# Sequence changes in a minibinder for ribosomal protein S9

The target is 30S ribosomal protein S9 from the Patescibacteria group.

Target sequence: MLKPKETKNIEPENKSQPAPTYYHAVGRRKEATARVRLYVVPGKSLVLGDKTYTKGQIIVNDRSIETYFPGVVTKVKYLESFRTTNTLERFVTTVVVVGGGLAGQLEAVVHGVARALEQVDREKYRPILKKRGFLTRDPRAKQRRKAGFAGKARKKKQSPKR

Starting binder sequence: QEMTDEQEQAAEDYIAEESEEMSDEEFREFYRELRRAAQNPELQEEYPPVMALFFAMLAEAIEAEAQ

Co-folded model of the target and the binder:
Amino acid sequence: MLKPKETKNIEPENKSQPAPTYYHAVGRRKEATARVRLYVVPGKSLVLGDKTYTKGQIIVNDRSIETYFPGVVTKVKYLESFRTTNTLERFVTTVVVVGGGLAGQLEAVVHGVARALEQVDREKYRPILKKRGFLTRDPRAKQRRKAGFAGKARKKKQSPKR
Amino acid sequence: QEMTDEQEQAAEDYIAEESEEMSDEEFREFYRELRRAAQNPELQEEYPPVMALFFAMLAEAIEAEAQ
């Protein structure tokens, strides 16, 4: 799958892709999986598709998160990562969550938001999020990203070498 | 299930990378494919090894919800 294009021209620094900039991560809980995008909002509002959003809005499956996960207790839960990193009013967040029931979906969203926030500024946010248990896994997950080796992750089939 | 944090993160990273450019509907379909692969081991060969534990846990979760 390739990404269309765009950018053939590079204005300021090129490599600007056509879509709004965002940080992206996936969170899971049981069979629920949540894809989270934290969009950077450089001005007052952000246009996604034919809709306009303002900083601090969180949309889950095309509905506001307050409508999708109603209740004060759940609101505290899904805002916690944003509150502890002081980013409540910084991003427009979109989530597509699938699988499982609402409780598992909420947990998947909470986890995915934390992982996405880690992408925003790993050095600043990862310790905060890890301390609160939102990243319940390896603190830095190392670098699958480039780690290891030639980068080609693991060829699908590694000869049994050795 | 006892996936290590590294294993679970690797699977989540794979899913995030594979779905980054997908529309919302394409992502829902992608998840349905993952779910199908979790229930049909022969379909798992198309995925990198980091997904093996993810499929095992997803299959367990699907089975537990059917109870």

All structures and binding effects here are computed, and would need experiments to confirm them.

## Ala11 to Ile

Changing Ala11 to Ile in the binder's first helix brings a predicted gain. Alanine makes no steady contact, whereas isoleucine reaches the target's Arg28, plausibly covering the nonpolar stem of that side chain. The binder also shifts, gaining contacts with target Gly27, Lys30 and Thr33 while losing others, including a salt bridge to target Glu31. This variant becomes the template for subsequent changes.

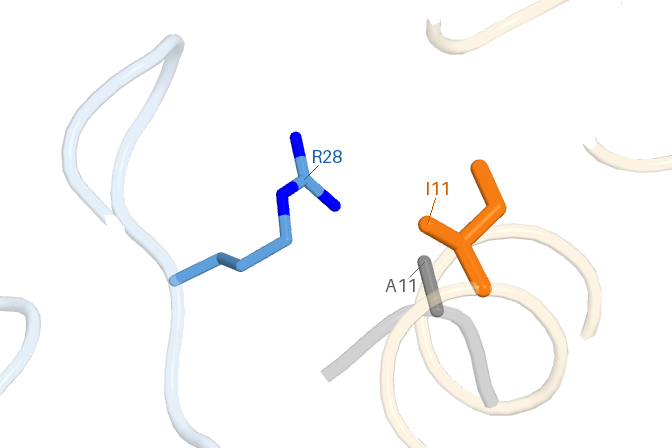
Ala11 to Ile beside target Arg28, with the old side chain gray, the new one orange and target residues blue. In every panel, a dashed line is a polar contact in that particular model; some don't hold up in repeat predictions, and the text doesn't count them.

## Glu8 to Tyr

With Glu8 to Tyr, also in helix 1, the modelled interface deteriorates. Glutamate forms a salt bridge with target Arg28 and touches Arg137; tyrosine, in a shifted pose, only leans against Arg28. Those losses may explain the cost in this setting, and the template keeps Glu8.

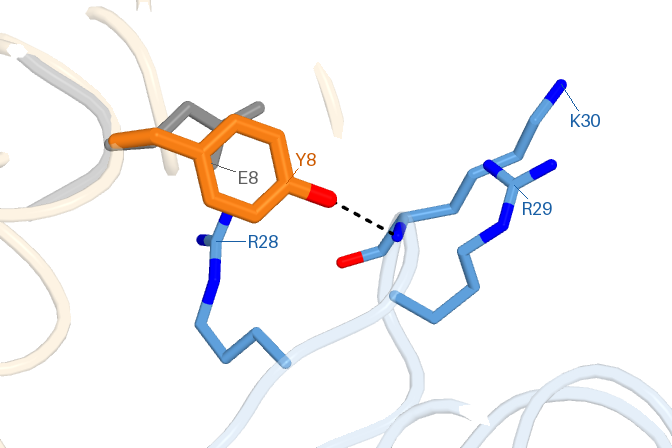
Glu8 to Tyr near target Arg28, Arg29 and Lys30, with the old binder overlaid on the new pose.

## Ala10 to Glu

Ala10 to Glu is predicted to be tolerated, without benefit. Although the pose moves, neither residue at this helix 1 position holds a contact with the target, so the added charge has no steady partner there. Alanine stays.

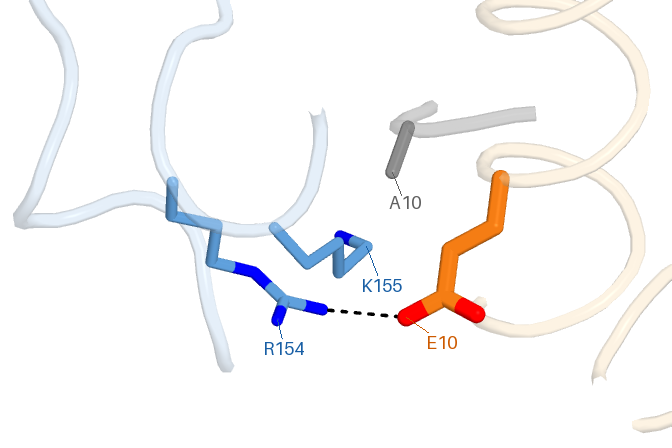
Ala10 to Glu, with target Lys155 and Arg154.

## Gln9 to Asp and Ile11 to Leu

Together, Gln9 to Asp and Ile11 to Leu in helix 1 give no predicted gain or loss. Glutamine only grazes target Arg115 and Arg137, while aspartate forms salt bridges with Arg137 and Lys142. Leucine preserves the contact with target Arg28. The new bridges may barely repay the cost of displacing water, or the changes may offset each other. Neither is kept.

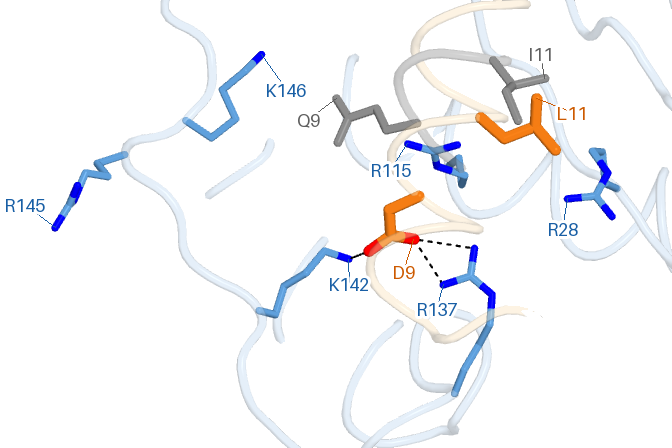
Gln9 to Asp and Ile11 to Leu among target residues including Arg28, Arg115, Arg137 and Lys142.

## Glu20 to Gln

At the end of helix 1, Glu20 to Gln is predicted to be neutral. Despite a shift in pose, both residues rest against target His24 and make backbone hydrogen bonds with Tyr22 and Arg37. These contacts apparently do not need the negative charge. The template is unchanged.

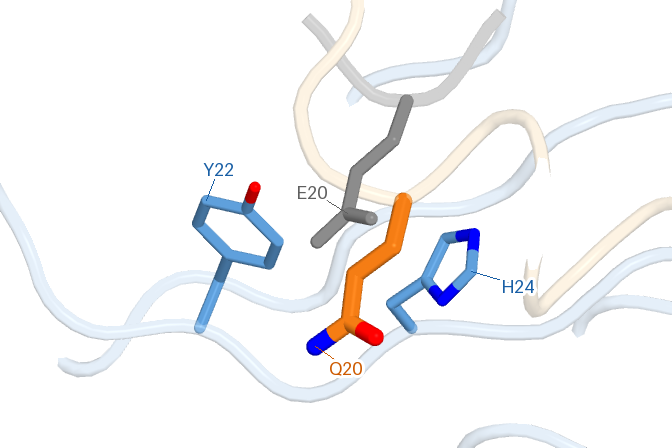
Glu20 to Gln beside target Tyr22 and His24.

## Glu2 to Leu

Glu2 to Leu, in the binder's opening loop, leaves predicted binding about level and is not adopted. The pose moves and a salt bridge to target Arg140 disappears, with no leucine contact to replace it. A charge pair on a presumably mobile tail may be worth little.

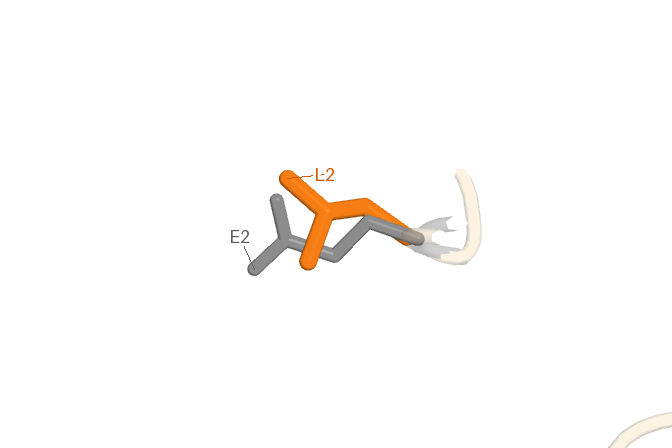
Glu2 to Leu, with the old binder overlaid on the new pose and no target residue near enough to draw.

## Ala16 to Gly and Glu20 to Pro

Combining Ala16 to Gly with Glu20 to Pro is predicted to be damaging. Alanine sits against target Val26, whereas glycine only brushes Val26 and His24. Proline retains the contacts of Glu20. The thinner packing could matter, as could the tendency of both new residues to destabilize a helix, but their effects cannot be separated. Both are dropped.

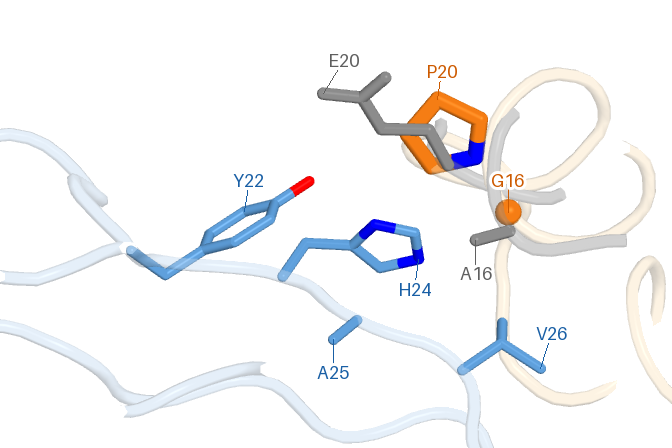
Ala16 to Gly and Glu20 to Pro opposite target Tyr22, His24, Ala25 and Val26.

## Val50 to Phe

The modelled interface is no better or worse for Val50 to Phe in helix 4. Neither valine nor the larger aromatic ring steadily engages the target, and the template keeps valine.

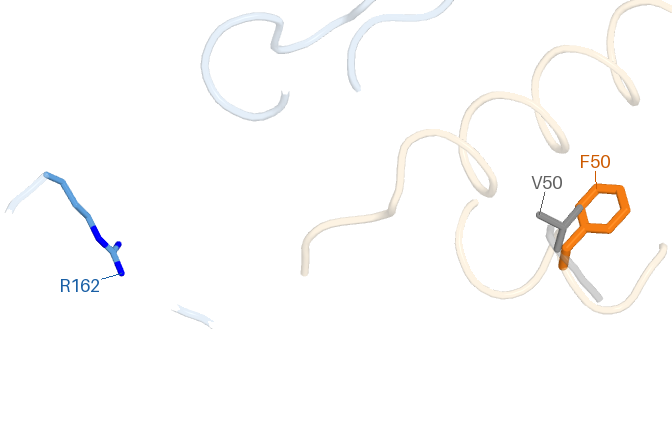
Val50 to Phe, with target Arg162.

## Glu8 to Tyr and Phe27 to Leu

Pairing Glu8 to Tyr with Phe27 to Leu produces a large predicted loss. In the template, Glu8 pairs with target Arg28, and Phe27 in helix 2 lies against the target's strand residues Arg35, Val96 and Val98. The variant cannot be placed reliably, so its contacts are unknown.

The loss exceeds that from Tyr8 alone, suggesting that leucine covers this largely nonpolar patch less well than a broad ring does. The pair is discarded.

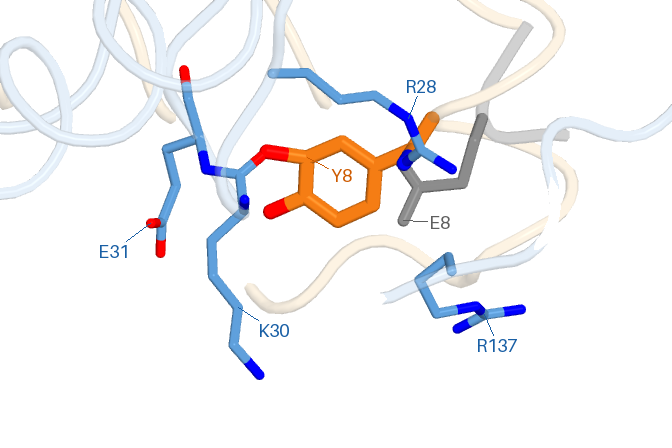
Glu8 to Tyr, with target Arg28, Lys30, Glu31 and Arg137.

## Glu17 to Asp and Glu65 to Lys

Glu17 to Asp in helix 1 and Glu65 to Lys in helix 4 are predicted to be tolerated together, with no advantage. The first removes a glancing contact with target Arg154. The second removes a negative charge near target Glu31, but lysine forms no steady salt bridge in its place. Neither is carried forward.

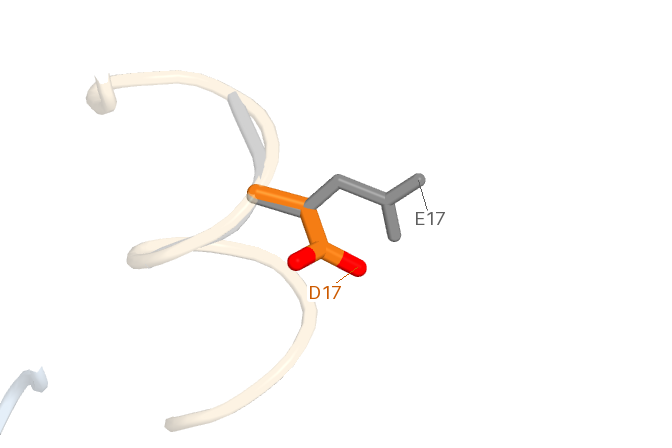
Glu17 to Asp, with the old binder overlaid on the new pose and no target residue within drawing range.

## Glu8 to Tyr and Met57 to Val

When Glu8 to Tyr accompanies Met57 to Val in helix 4, the modelled interface improves. Tyrosine gives up the salt bridge but lies against both target Arg28 and Arg137, and aromatic rings generally suit arginine's flat charged group. Valine touches target Lys30 and Glu31, as methionine does, and binder Glu65 no longer sits close to that glutamate.

Since Tyr8 alone gives a predicted loss, Val57 appears to help in its presence, though valine's own contacts do not show why. The pair enters the template.

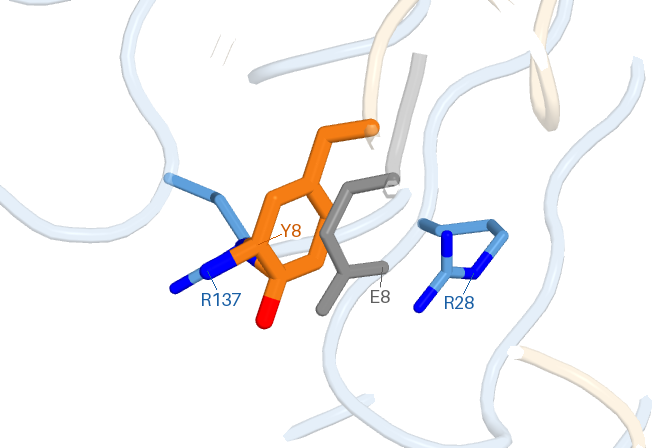
Glu8 to Tyr beside target Arg28 and Arg137.

## Ile15 to Glu and Ala61 to Val

A large predicted loss follows Ile15 to Glu in helix 1 with Ala61 to Val in helix 4. Isoleucine covers target Val26 and Thr33; glutamate keeps Val26 and gains a salt bridge to Arg28, but loses Thr33. Position 61 touches target Glu31 either way. As the pose shifts, binder Gln9 leaves target Arg115, and binder Tyr31 leaves target Thr33.

Placing a charge on a nonpolar patch is a plausible cause, although valine's extra bulk may contribute. Neither change is kept.

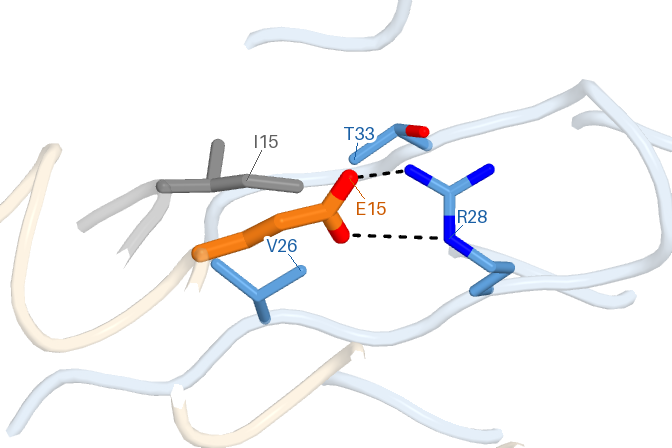
Ile15 to Glu beside target Val26, Arg28 and Thr33.

## Arg28 to Glu

Changing the binder's own Arg28 to Glu, in helix 2, is predicted to be damaging. Arginine rests on target Val96, while glutamate only skims Val96 and Val98 in an altered pose. Shorter reach may be responsible, perhaps along with repulsion from target Asp62. Arginine stays.

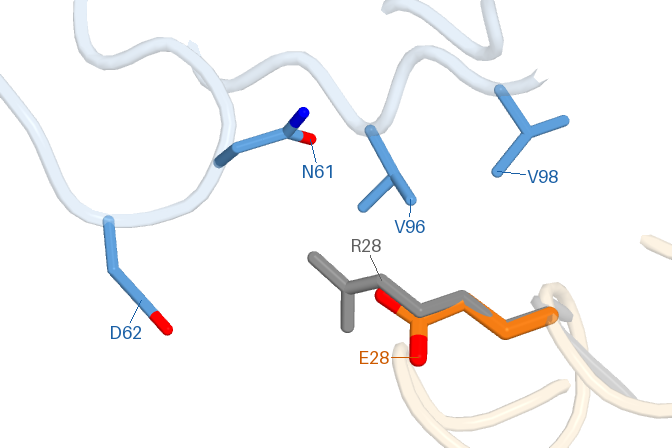
Binder Arg28 to Glu, with target Asn61, Asp62, Val96 and Val98.

## Glu21 to Ala and Met22 to Leu

In the loop after helix 1, Glu21 to Ala and Met22 to Leu make little predicted difference and are not retained. The binder moves, but position 21 still grazes target Arg37, and position 22 keeps its backbone hydrogen bonds with target Arg35 and Arg37. Such bonds can survive a side-chain swap.

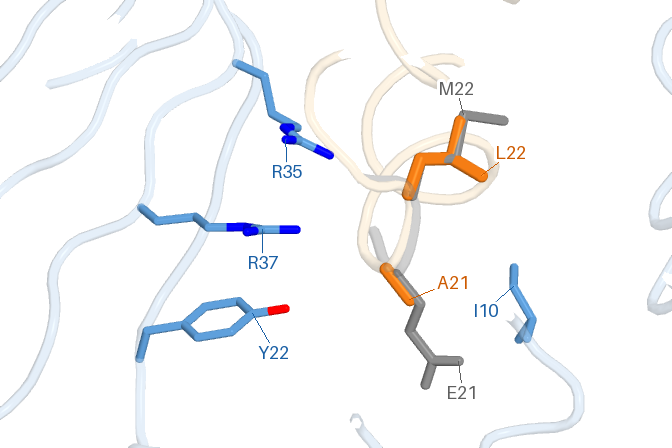
Glu21 to Ala and Met22 to Leu near target Tyr22, Arg35 and Arg37, with the old binder overlaid on the new pose.

## Tyr8 to Arg

Tyr8 to Arg is predicted to be tolerated, roughly matching the template. The ring's contacts with target Arg28 and Arg137 vanish, the pose shifts, and a positive charge now sits near that same Arg28. The contacts do not explain why this costs so little. Tyrosine remains.

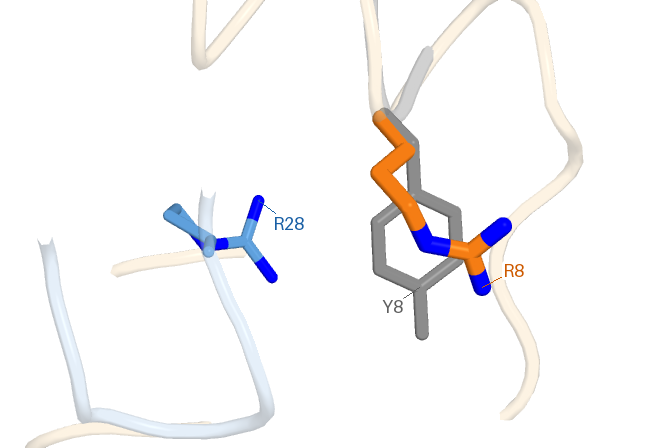
Tyr8 to Arg beside target Arg28, with the old binder overlaid on the new pose.

## Glu20 to Leu

With Glu20 to Leu, predicted binding is essentially unchanged. Leucine preserves the contact with target His24 and the backbone bonds with Tyr22 and Arg37, again suggesting that side-chain identity matters little here. The shifted pose adds a hydrogen bond from binder Arg28 to target Asn61, without evident benefit. The change is not adopted.

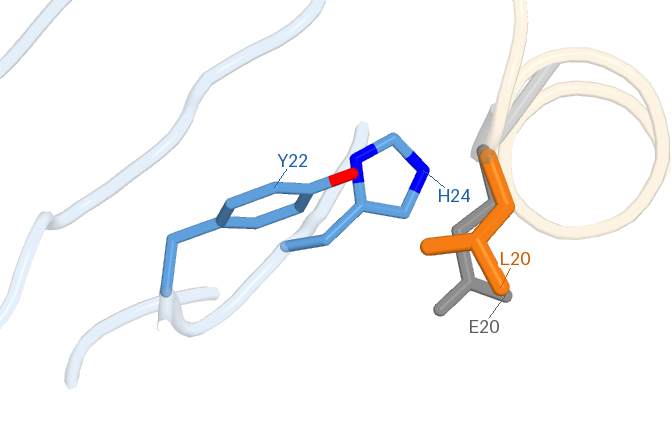
Glu20 to Leu beside target Tyr22 and His24.

## The resulting design

The best design carries Ala11 to Ile, Glu8 to Tyr and Met57 to Val, a large predicted gain over the start.

Final binder sequence: QEMTDEQYQAIEDYIAEESEEMSDEEFREFYRELRRAAQNPELQEEYPPVMALFFAVLAEAIEAEAQ

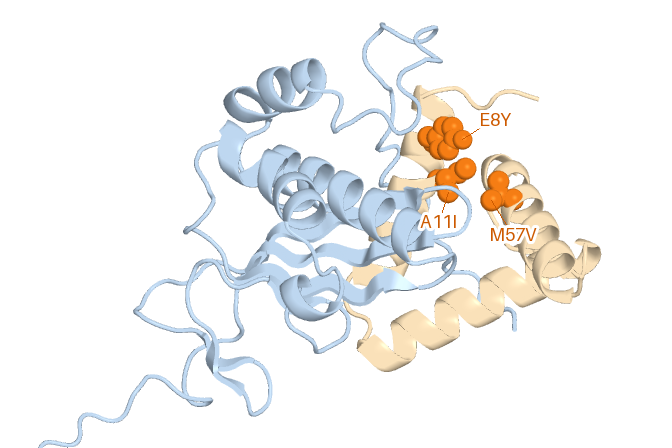
The final complex, with the target pale blue, the binder pale orange and the changed side chains as orange spheres.

## What this target wants

The predictions favor nonpolar coverage of the target's strands: Ile or possibly Leu at binder position 11 against target Arg28, Ile15 over target Val26 and Thr33, and aromatic Phe27 and long-reaching binder Arg28 over target Val96. Support for Ile15 and Phe27 comes from paired changes. Tyr8 is favored only alongside Val57, where Arg8 does about as well.

Polar contacts complete the modelled interface. Binder Glu12 and Asp13 pair with target Arg115, Asp24 pairs with target Arg35, and Tyr31 bonds to the backbone of target Glu31, though no variant tests these four. Binder positions 19, 20 and 22 make backbone hydrogen bonds, and the latter two accept other side chains.

The predictions offer little reward for adjusting peripheral charges. They argue against acid at binder position 28 and, more tentatively, against a charge at 15, a smaller residue at 27, or glycine and proline together in helix 1.